Editing a nanobody against the bacterial ribonuclease VapC

The target is ribonuclease VapC: MIFDTDIFIWVQRGNTKAAALIDGTKDRFLSIQTYMELLQCAKDKQQLRLVKRFISDFRFSVLPLTENIGHRALVYVEEYGLSSGMRAGDAIIAATASENGMPLATGNAKHFKAVKELELKVFKP

The starting nanobody, numbered sequentially along its chain, is: QVQLQESGGGLVQAGGSLRLSCAASGYTSFILNAGWYRQAPGKEREFVAAINLFGETNYADSVKGRFTISRDNAKNTVYLQMNSLKPEDTAVYYCAALGFTSGRLALYWGQGTQVTVSS

Predicted structure:
């Protein structure tokens, strides 16, 4: 299962449902887009190391960008950007999930609902 | 097993200060979010303060401006600096932490420390 950025924001804010979702998932993935977004939340090197430690110690796998992911993300922005408010970051996350054939766990399904090939696991905090 | 140990409680005169500490121990412990809660006799446990991984803080209105939560990530320790203490701050103070240890992400509670503020 690929976790959207907002799931990590909920868990670091102390949300126990988000924690239970992650803890109960055996094969945990995130896109490199989400990983970069989490690292950008850090305000110093110590916080940056804590983000890396969380991803590493709880055995998340970071899914890399590929040529096909880049092409699909561009198509998603063209098709859904105006209608859904999907931003480039969301498009890369959605394309990562679609190209890897994996469900996306998110608390913000509004931007992703239009992507019909994408399986969503909607998280309610 | 993660264990949270509170310390720094005690008896203090109104207007005084105390510093509570909450130390996390256990194999490979890691704190994502930590907070303090308090419970006076005959009352429900109430939120006091929380701090997240990025150092962002949140406070109950009753303690805002008087209490300061902080964390030392190197020591896996969370602190509550309590200034301008009032008799109504008298309670058992509990540390709570959402953390990762031994392959589990869960919420952990301490046993509590008594704070008594005399008039």
């Amino acid at each position: 299962m690929i976790f959207d950025t907002d799931i990590f924001i909920w868990v670091q804010r102390g949300n126990t449902k988000a924690a239970a979702l992650i803890d109960g998932t055996k094969d945990r993935f995130l896109s490199i887009q989400t990983y970069m977004e989490l690292l950008q939340c850090a305000k110093d090197k110590q916080q940056l190391r804590l983000v890396k430690r969380f991803i590493s110690d709880f055995r998340f796998s970071v899914l890399p960008l590929t040529e096909n992911i880049g092409h699909r993300a561009l198509v998603y922005v063209e098709e859904y950007g105006l209608s859904s408010g999907m931003r480039a970051g969301d498009a890369i996350i959605a394309a990562t999930a679609s190209e890897n054939g994996m469900p996306l766990a998110t608390g913000n399904a509004k931007h992703f609902k239009a992507v019909k090939e994408l399986e969503l696991k909607v998280f309610k905090p | 097993q993660v264990q949270l140990q509170e310390s720094g409680g005690g008896l203090v005169q109104a207007g005084g200060s105390l510093r509570l500490s909450c130390a996390a121990s256990g194999y490979t412990s890691f704190i994502l979010n930590a907070g303090w809660y308090r419970q006076a006799p005959g009352k429900e446990r109430e939120f006091v303060a929380a701090i997240n991984l990025f150092g962002e803080t949140n406070y109950a209105d009753s303690v805002k401006g008087r209490f300061t939560i902080s964390r030392d990530n190197a020591k896996n320790t969370v602190y509550l600096q309590m200034n301008s203490l009032k008799p109504e701050d008298t309670a058992v103070y509990y540390c709570a932490a959402l953390g990762f240890t031994s392959g589990r992400l869960a919420l952990y509670w301490g046993q509590g420390t008594q704070v008594t503020v005399s008039s």

All structures and changes in binding here are computed predictions, not laboratory measurements.

Should we expect L53S, E56Q and L105G to leave binding intact, or change it? They change predicted binding, much for the worse. In the parent, our best design so far, Leu53 rests on target Leu50 and Glu56 pairs with target Lys43. Binder Leu105 lies against target Ala19, Ile22, Asp23 and Phe58. The variant cannot be placed reliably on VapC. Losing two leucines plausibly removes needed hydrophobic surface, though no single edit can be blamed.

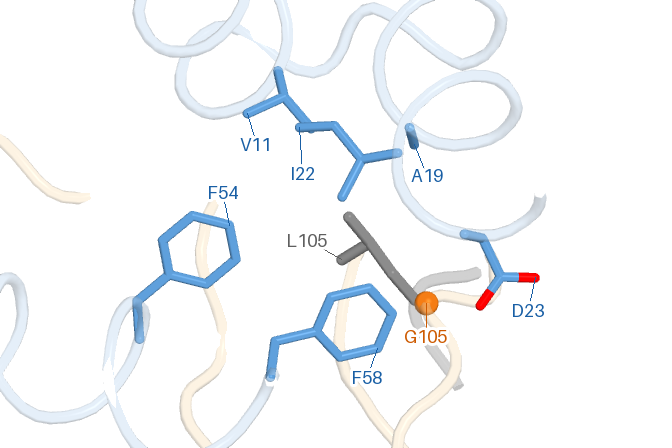
L105G on the parent's pose, with the old residue gray, the new one orange, and target residues including Ala19, Ile22 and Phe58 blue. These views use one predicted model apiece and draw its polar contacts as dashes; the text follows the consensus of the predictions, so the two can differ.

Do L32N and L53F make this nanobody a weaker binder? Yes, it is predicted to be weaker. Asn32 still touches target Phe54, and the new ring at 53 reaches beyond target Leu50 to Gln12, Val51 and Phe54. However, binder Asn33 lets go of target Arg13, and binder Asn52 loses its hydrogen bond to Gln12. The extra packing may come at the expense of these neighbors.

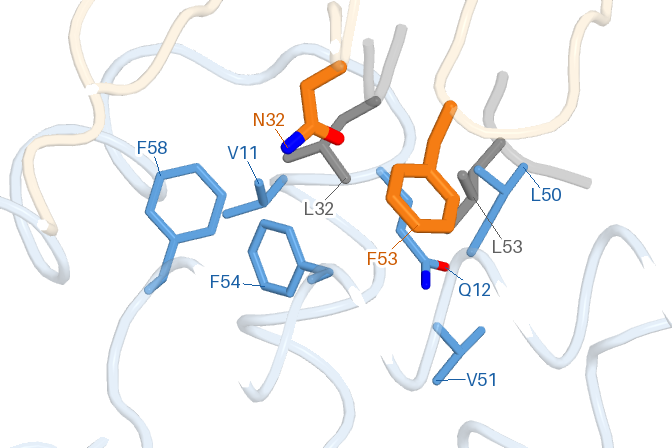
L53F and L32N beside target Gln12, Leu50, Val51 and Phe54.

Does L53K alone make a better binder? No, a far worse one in the prediction, with no dependable binding position. Lysine puts a charge where leucine met target Leu50, so this spot probably prefers a nonpolar partner. The starting design remains the parent.

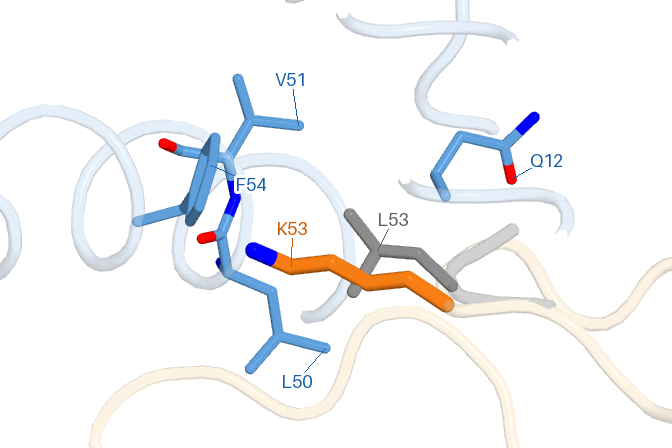
L53K on the parent's pose, near target Gln12, Leu50, Val51 and Phe54.

Should we expect N33Y, N52D and E56D to preserve binding, or alter it? They alter predicted binding for the better. Tyr33 gives up asparagine's hydrogen bonds to the target backbone but still lies on Arg13 and Gly14. Asp52 keeps the hydrogen bond to target Gln12, and Asp56 keeps the salt bridge to target Lys43. The backbones of binder Leu53 and Phe54 gain hydrogen bonds to Gln12 and Lys43, respectively, suggesting that this loop seats more snugly. All three edits carry forward and share the credit.

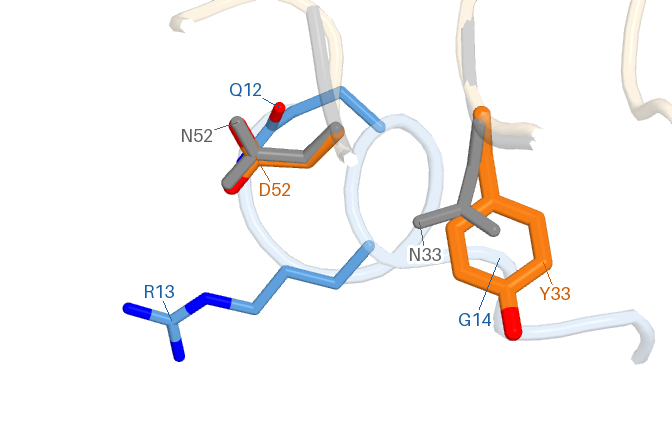
N33Y and N52D beside target Gln12, Arg13 and Gly14.

Do F30I, L32N and L105N weaken this new parent? Yes, predicted binding is far weaker. The parent's Phe30 contacts target Leu50, Arg53 and Phe54, while its Leu32 and Leu105 meet target Phe54 and Phe58, respectively. The variant's placement is too uncertain to show which loss matters.

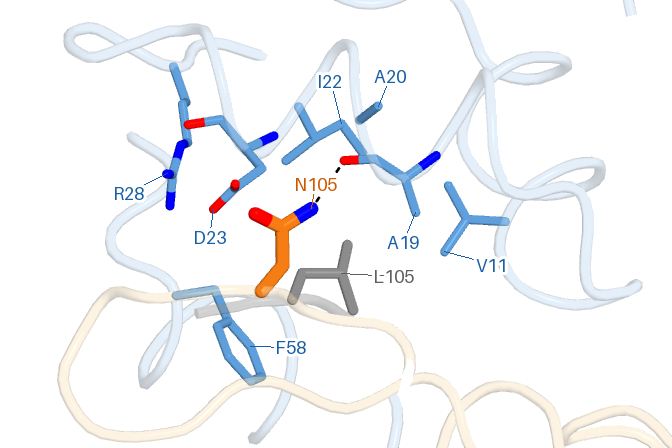
L105N near target Ala19, Ile22, Asp23, Arg28 and Phe58.

Does L105N by itself make a better binder? No, the modelled binder is far worse. Asn105 still meets target Ala19 and Asp23 but loses Ile22, Phe58 and the backbone hydrogen bond to Asp23. Next door, binder Arg104 loses its salt bridge to Asp23. Asparagine is near leucine in size, so its polarity is the likely problem on this largely hydrophobic patch.

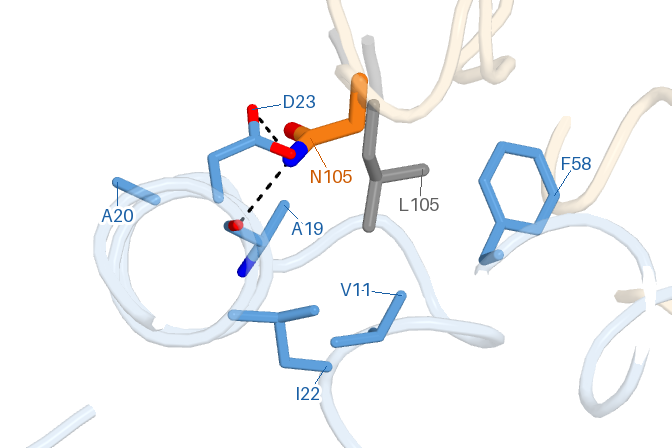
L105N among target Ala19, Ile22, Asp23 and Phe58.

Will L32N alone leave binding intact, or change it? Computed binding changes, much for the worse. Asn32 keeps leucine's contact with target Phe54 and adds a hydrogen bond to target Gln12. Meanwhile, binder Asp52 and Leu53 both lose their hydrogen bonds to that glutamine. A new bond may be poor compensation for disturbing existing ones and putting a polar amide against an aromatic ring.

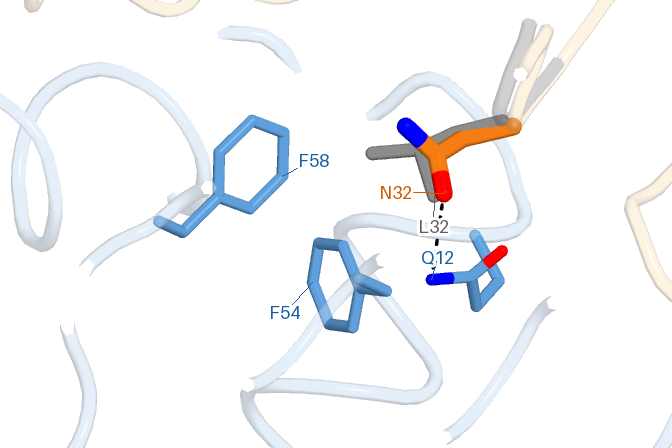
L32N beside target Gln12, Phe54 and Phe58.

Does T28V make a weaker binder? No, predicted binding is about the same. Thr28 only grazes target Arg53, and valine finds no lasting partner. This position at the rim seems to contribute little, and the parent keeps threonine.

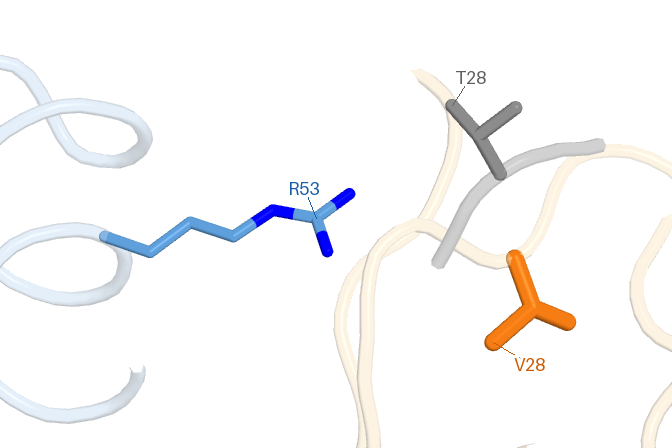
T28V near target Arg53.

Do L32N and L105N together make a better binder? No, they are predicted to make a far worse one. Asn32 stays on target Phe54, but Asn105 retains only a faint touch on target Asp23. Binder Phe30 also slips off target Phe54, and binder Asp52 loses its hydrogen bond to target Gln12. Neither polar edit rescues the other.

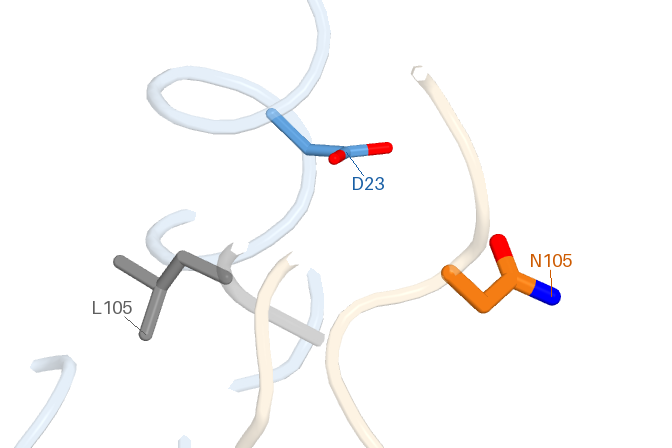
L105N near target Asp23, with the parent laid onto the variant's pose.

Should we expect L32N, L105N and L107Y to leave binding as it is, or change it? They change it, and the prediction is much worse. Tyr107 sits on target Thr16 as leucine did, while Asn32 only skims the target. Asn105 hydrogen bonds to target Asp23 and touches Ala19 and Phe58, but misses Ile22. Even with a polar partner, asparagine appears a poor substitute for leucine.

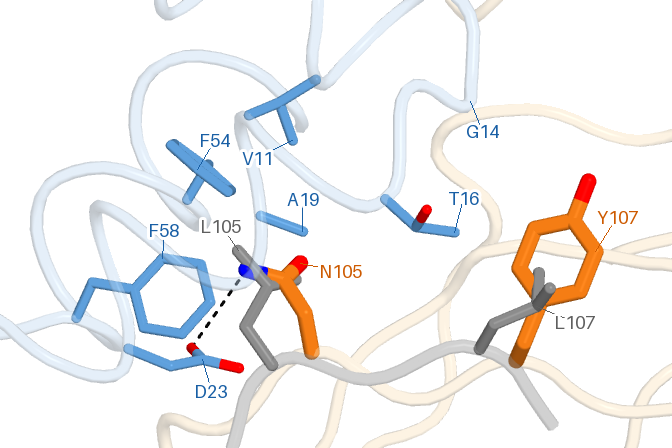
L105N and L107Y near target Thr16, Ala19, Asp23 and Phe58.

Do F54M, G55K and L98T weaken binding? Yes, the predicted loss is large, and no trustworthy complex emerges. In the parent, binder Phe54 nestles among target Gln12, Cys41, Ala42, Gln47 and Val51. Binder Gly55 brushes Gln47, and binder Leu98 covers target Val11, Gly14 and Ala19. Losing the ring, adding a charge or shrinking the leucine could each be responsible.

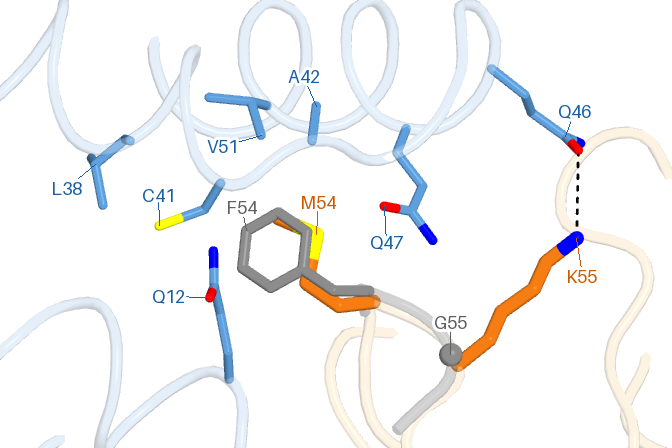
F54M and G55K among target Gln12, Cys41, Ala42, Gln47 and Val51.

Do F30I and L105N improve the binder? No, it is computed to be far worse. The parent's contacts around target Phe54 and Phe58 cannot be followed into this variant, whose position is uncertain. Since L105N is so damaging alone, we learn little about isoleucine at 30.

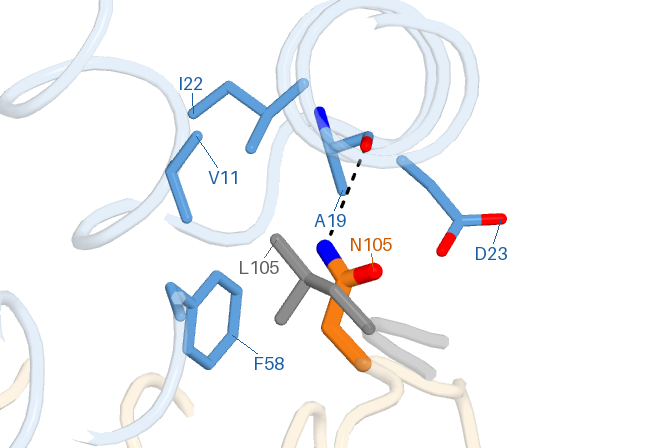
L105N beside target Val11, Ala19, Ile22, Asp23 and Phe58.

Will F30I alone leave binding intact, or change it? It changes predicted binding for the better. Ile30 keeps target Arg53 and Phe54 but gives up Leu50, and binder Asn73 leaves target Gln46. In exchange, binder Tyr33 reaches target Gln12, and binder Leu105 reaches target Phe54. A smaller hydrophobic side chain may let the other loops settle closer. F30I joins the parent, showing that a failed combination can hide a useful edit.

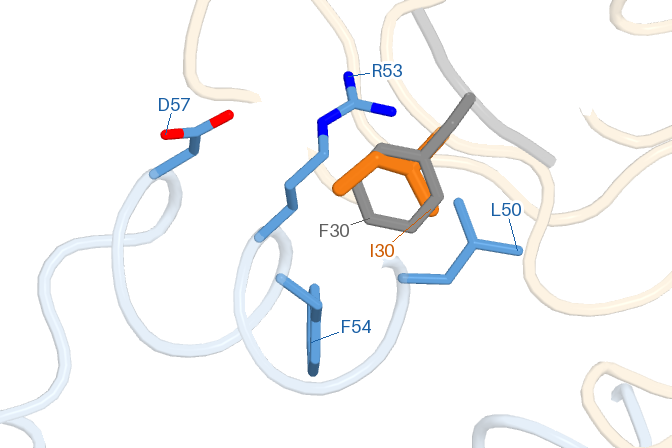
F30I beside target Leu50, Arg53, Phe54 and Asp57.

Do I30Y, Y33N and D52N make a weaker binder? Yes, much weaker by prediction. Tyr30 hydrogen bonds to target Asp57 but leaves target Phe54, as does binder Leu105. Asn33 bonds to the backbone of target Gln12, while Asn52 loses aspartate's hydrogen bond to that residue. The variant restores a ring at 30 and undoes two accepted edits, so the cost could lie in either move.

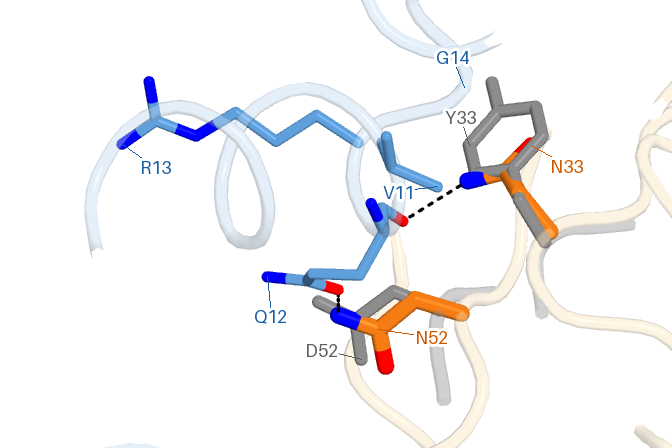
Y33N and D52N near target Gln12, Arg13 and Gly14.

Does L32N make a better binder now that Ile30 is present? No, the prediction is again far worse, this time without a reliable fit. Leucine's nonpolar contact with target Phe54 seems necessary with either phenylalanine or isoleucine at 30.

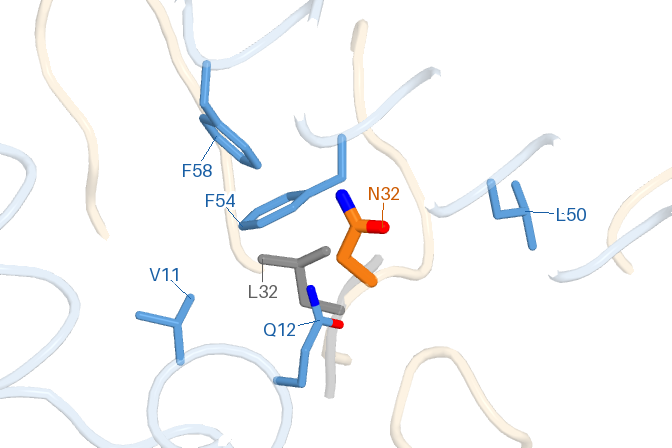
L32N among target Val11, Gln12, Phe54 and Phe58.

Should we expect G55S and F100G to preserve binding, or change it? They change modelled binding for the better. Ser55, like glycine, scarcely reaches target Gln47. Binder Phe100 lay on target Phe54, Asp57 and Phe58, whereas Gly100 just grazes Phe58. Binder Ser29 now rests on Asp57 and Phe58, and the backbone of binder Ile30 hydrogen bonds to Asp57, although some packing is lost elsewhere. Removing the ring may make room for the loop carrying Ser29 and Ile30, but neither edit is tested alone. Both carry forward.

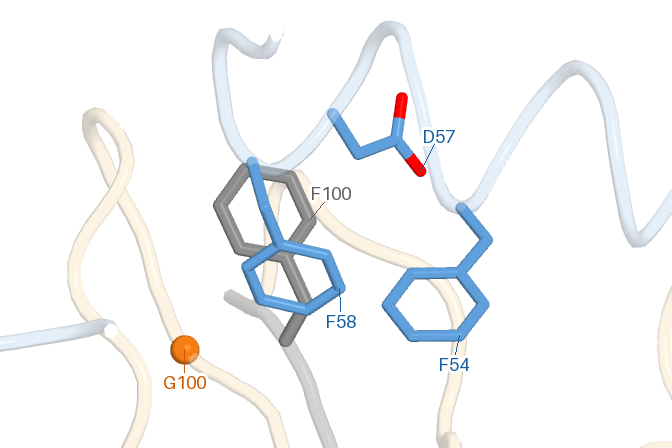
F100G beside target Phe54, Asp57 and Phe58.

Do D52Y, L98W and G99M weaken the binder? Yes, predicted binding falls sharply. Tyr52 meets target Arg13 instead of Gln12, and Trp98 trades target Val11 for Thr16 while keeping Ala19. Met99, like glycine, hardly touches target Phe58. Binder Tyr33 loses Arg13, and binder Leu53 loses its backbone bond to Gln12, so the added bulk may push the loops out of place.

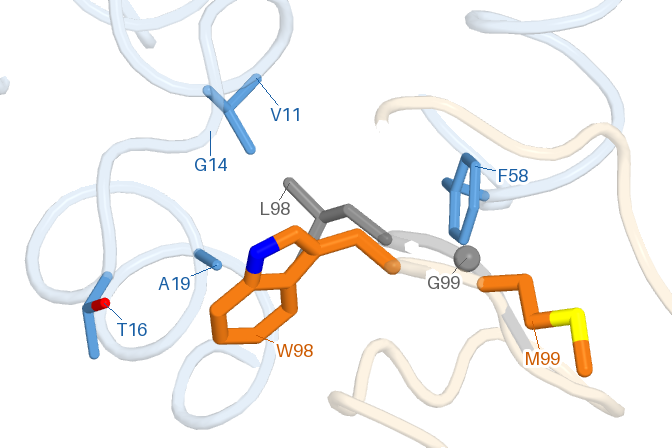
L98W and G99M near target Val11, Thr16, Ala19 and Phe58.

The best design carries F30I, N33Y, N52D, G55S, E56D and F100G. Its interface is confidently modelled, and it is predicted to bind far better than the start: QVQLQESGGGLVQAGGSLRLSCAASGYTSIILYAGWYRQAPGKEREFVAAIDLFSDTNYADSVKGRFTISRDNAKNTVYLQMNSLKPEDTAVYYCAALGGTSGRLALYWGQGTQVTVSS

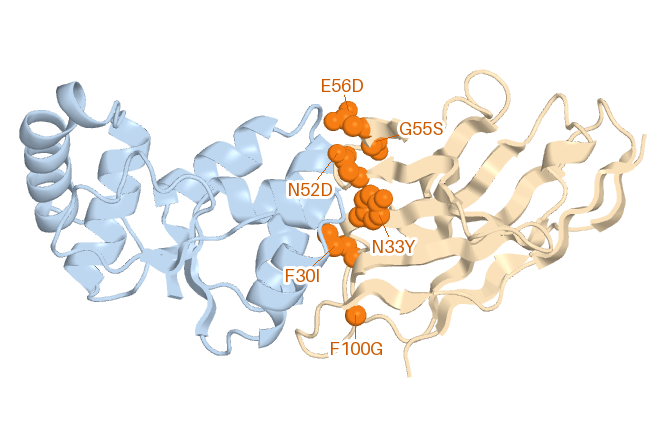
The final complex, with the target pale blue, the binder pale orange and side chains that differ from the start as orange spheres.

What, then, does VapC want from a binder? The predictions favor medium-sized hydrophobic side chains against its helices: binder Ile30, Leu32 and Leu53 around target Leu50 and Phe54, and binder Leu105 on target Ala19, Ile22 and Phe58. Single edits support each of these choices. Binder Phe54, near target Cys41 and Val51, and binder Leu98, on target Val11 and Ala19, also look worth keeping, though they are changed only in combinations.

Around that core, the favored design lays Tyr33 over target Arg13 and Gly14, and holds target Gln12 with Asp52 and the Leu53 backbone. It pairs Asp56 with target Lys43 and Arg104 with target Asp23, and it does without a side chain at 100. The predictions argue against polar or charged replacements at 32, 53 and 105, against enlarging 52, 98 and 99 together, and against new contacts that displace the existing ones around target Gln12.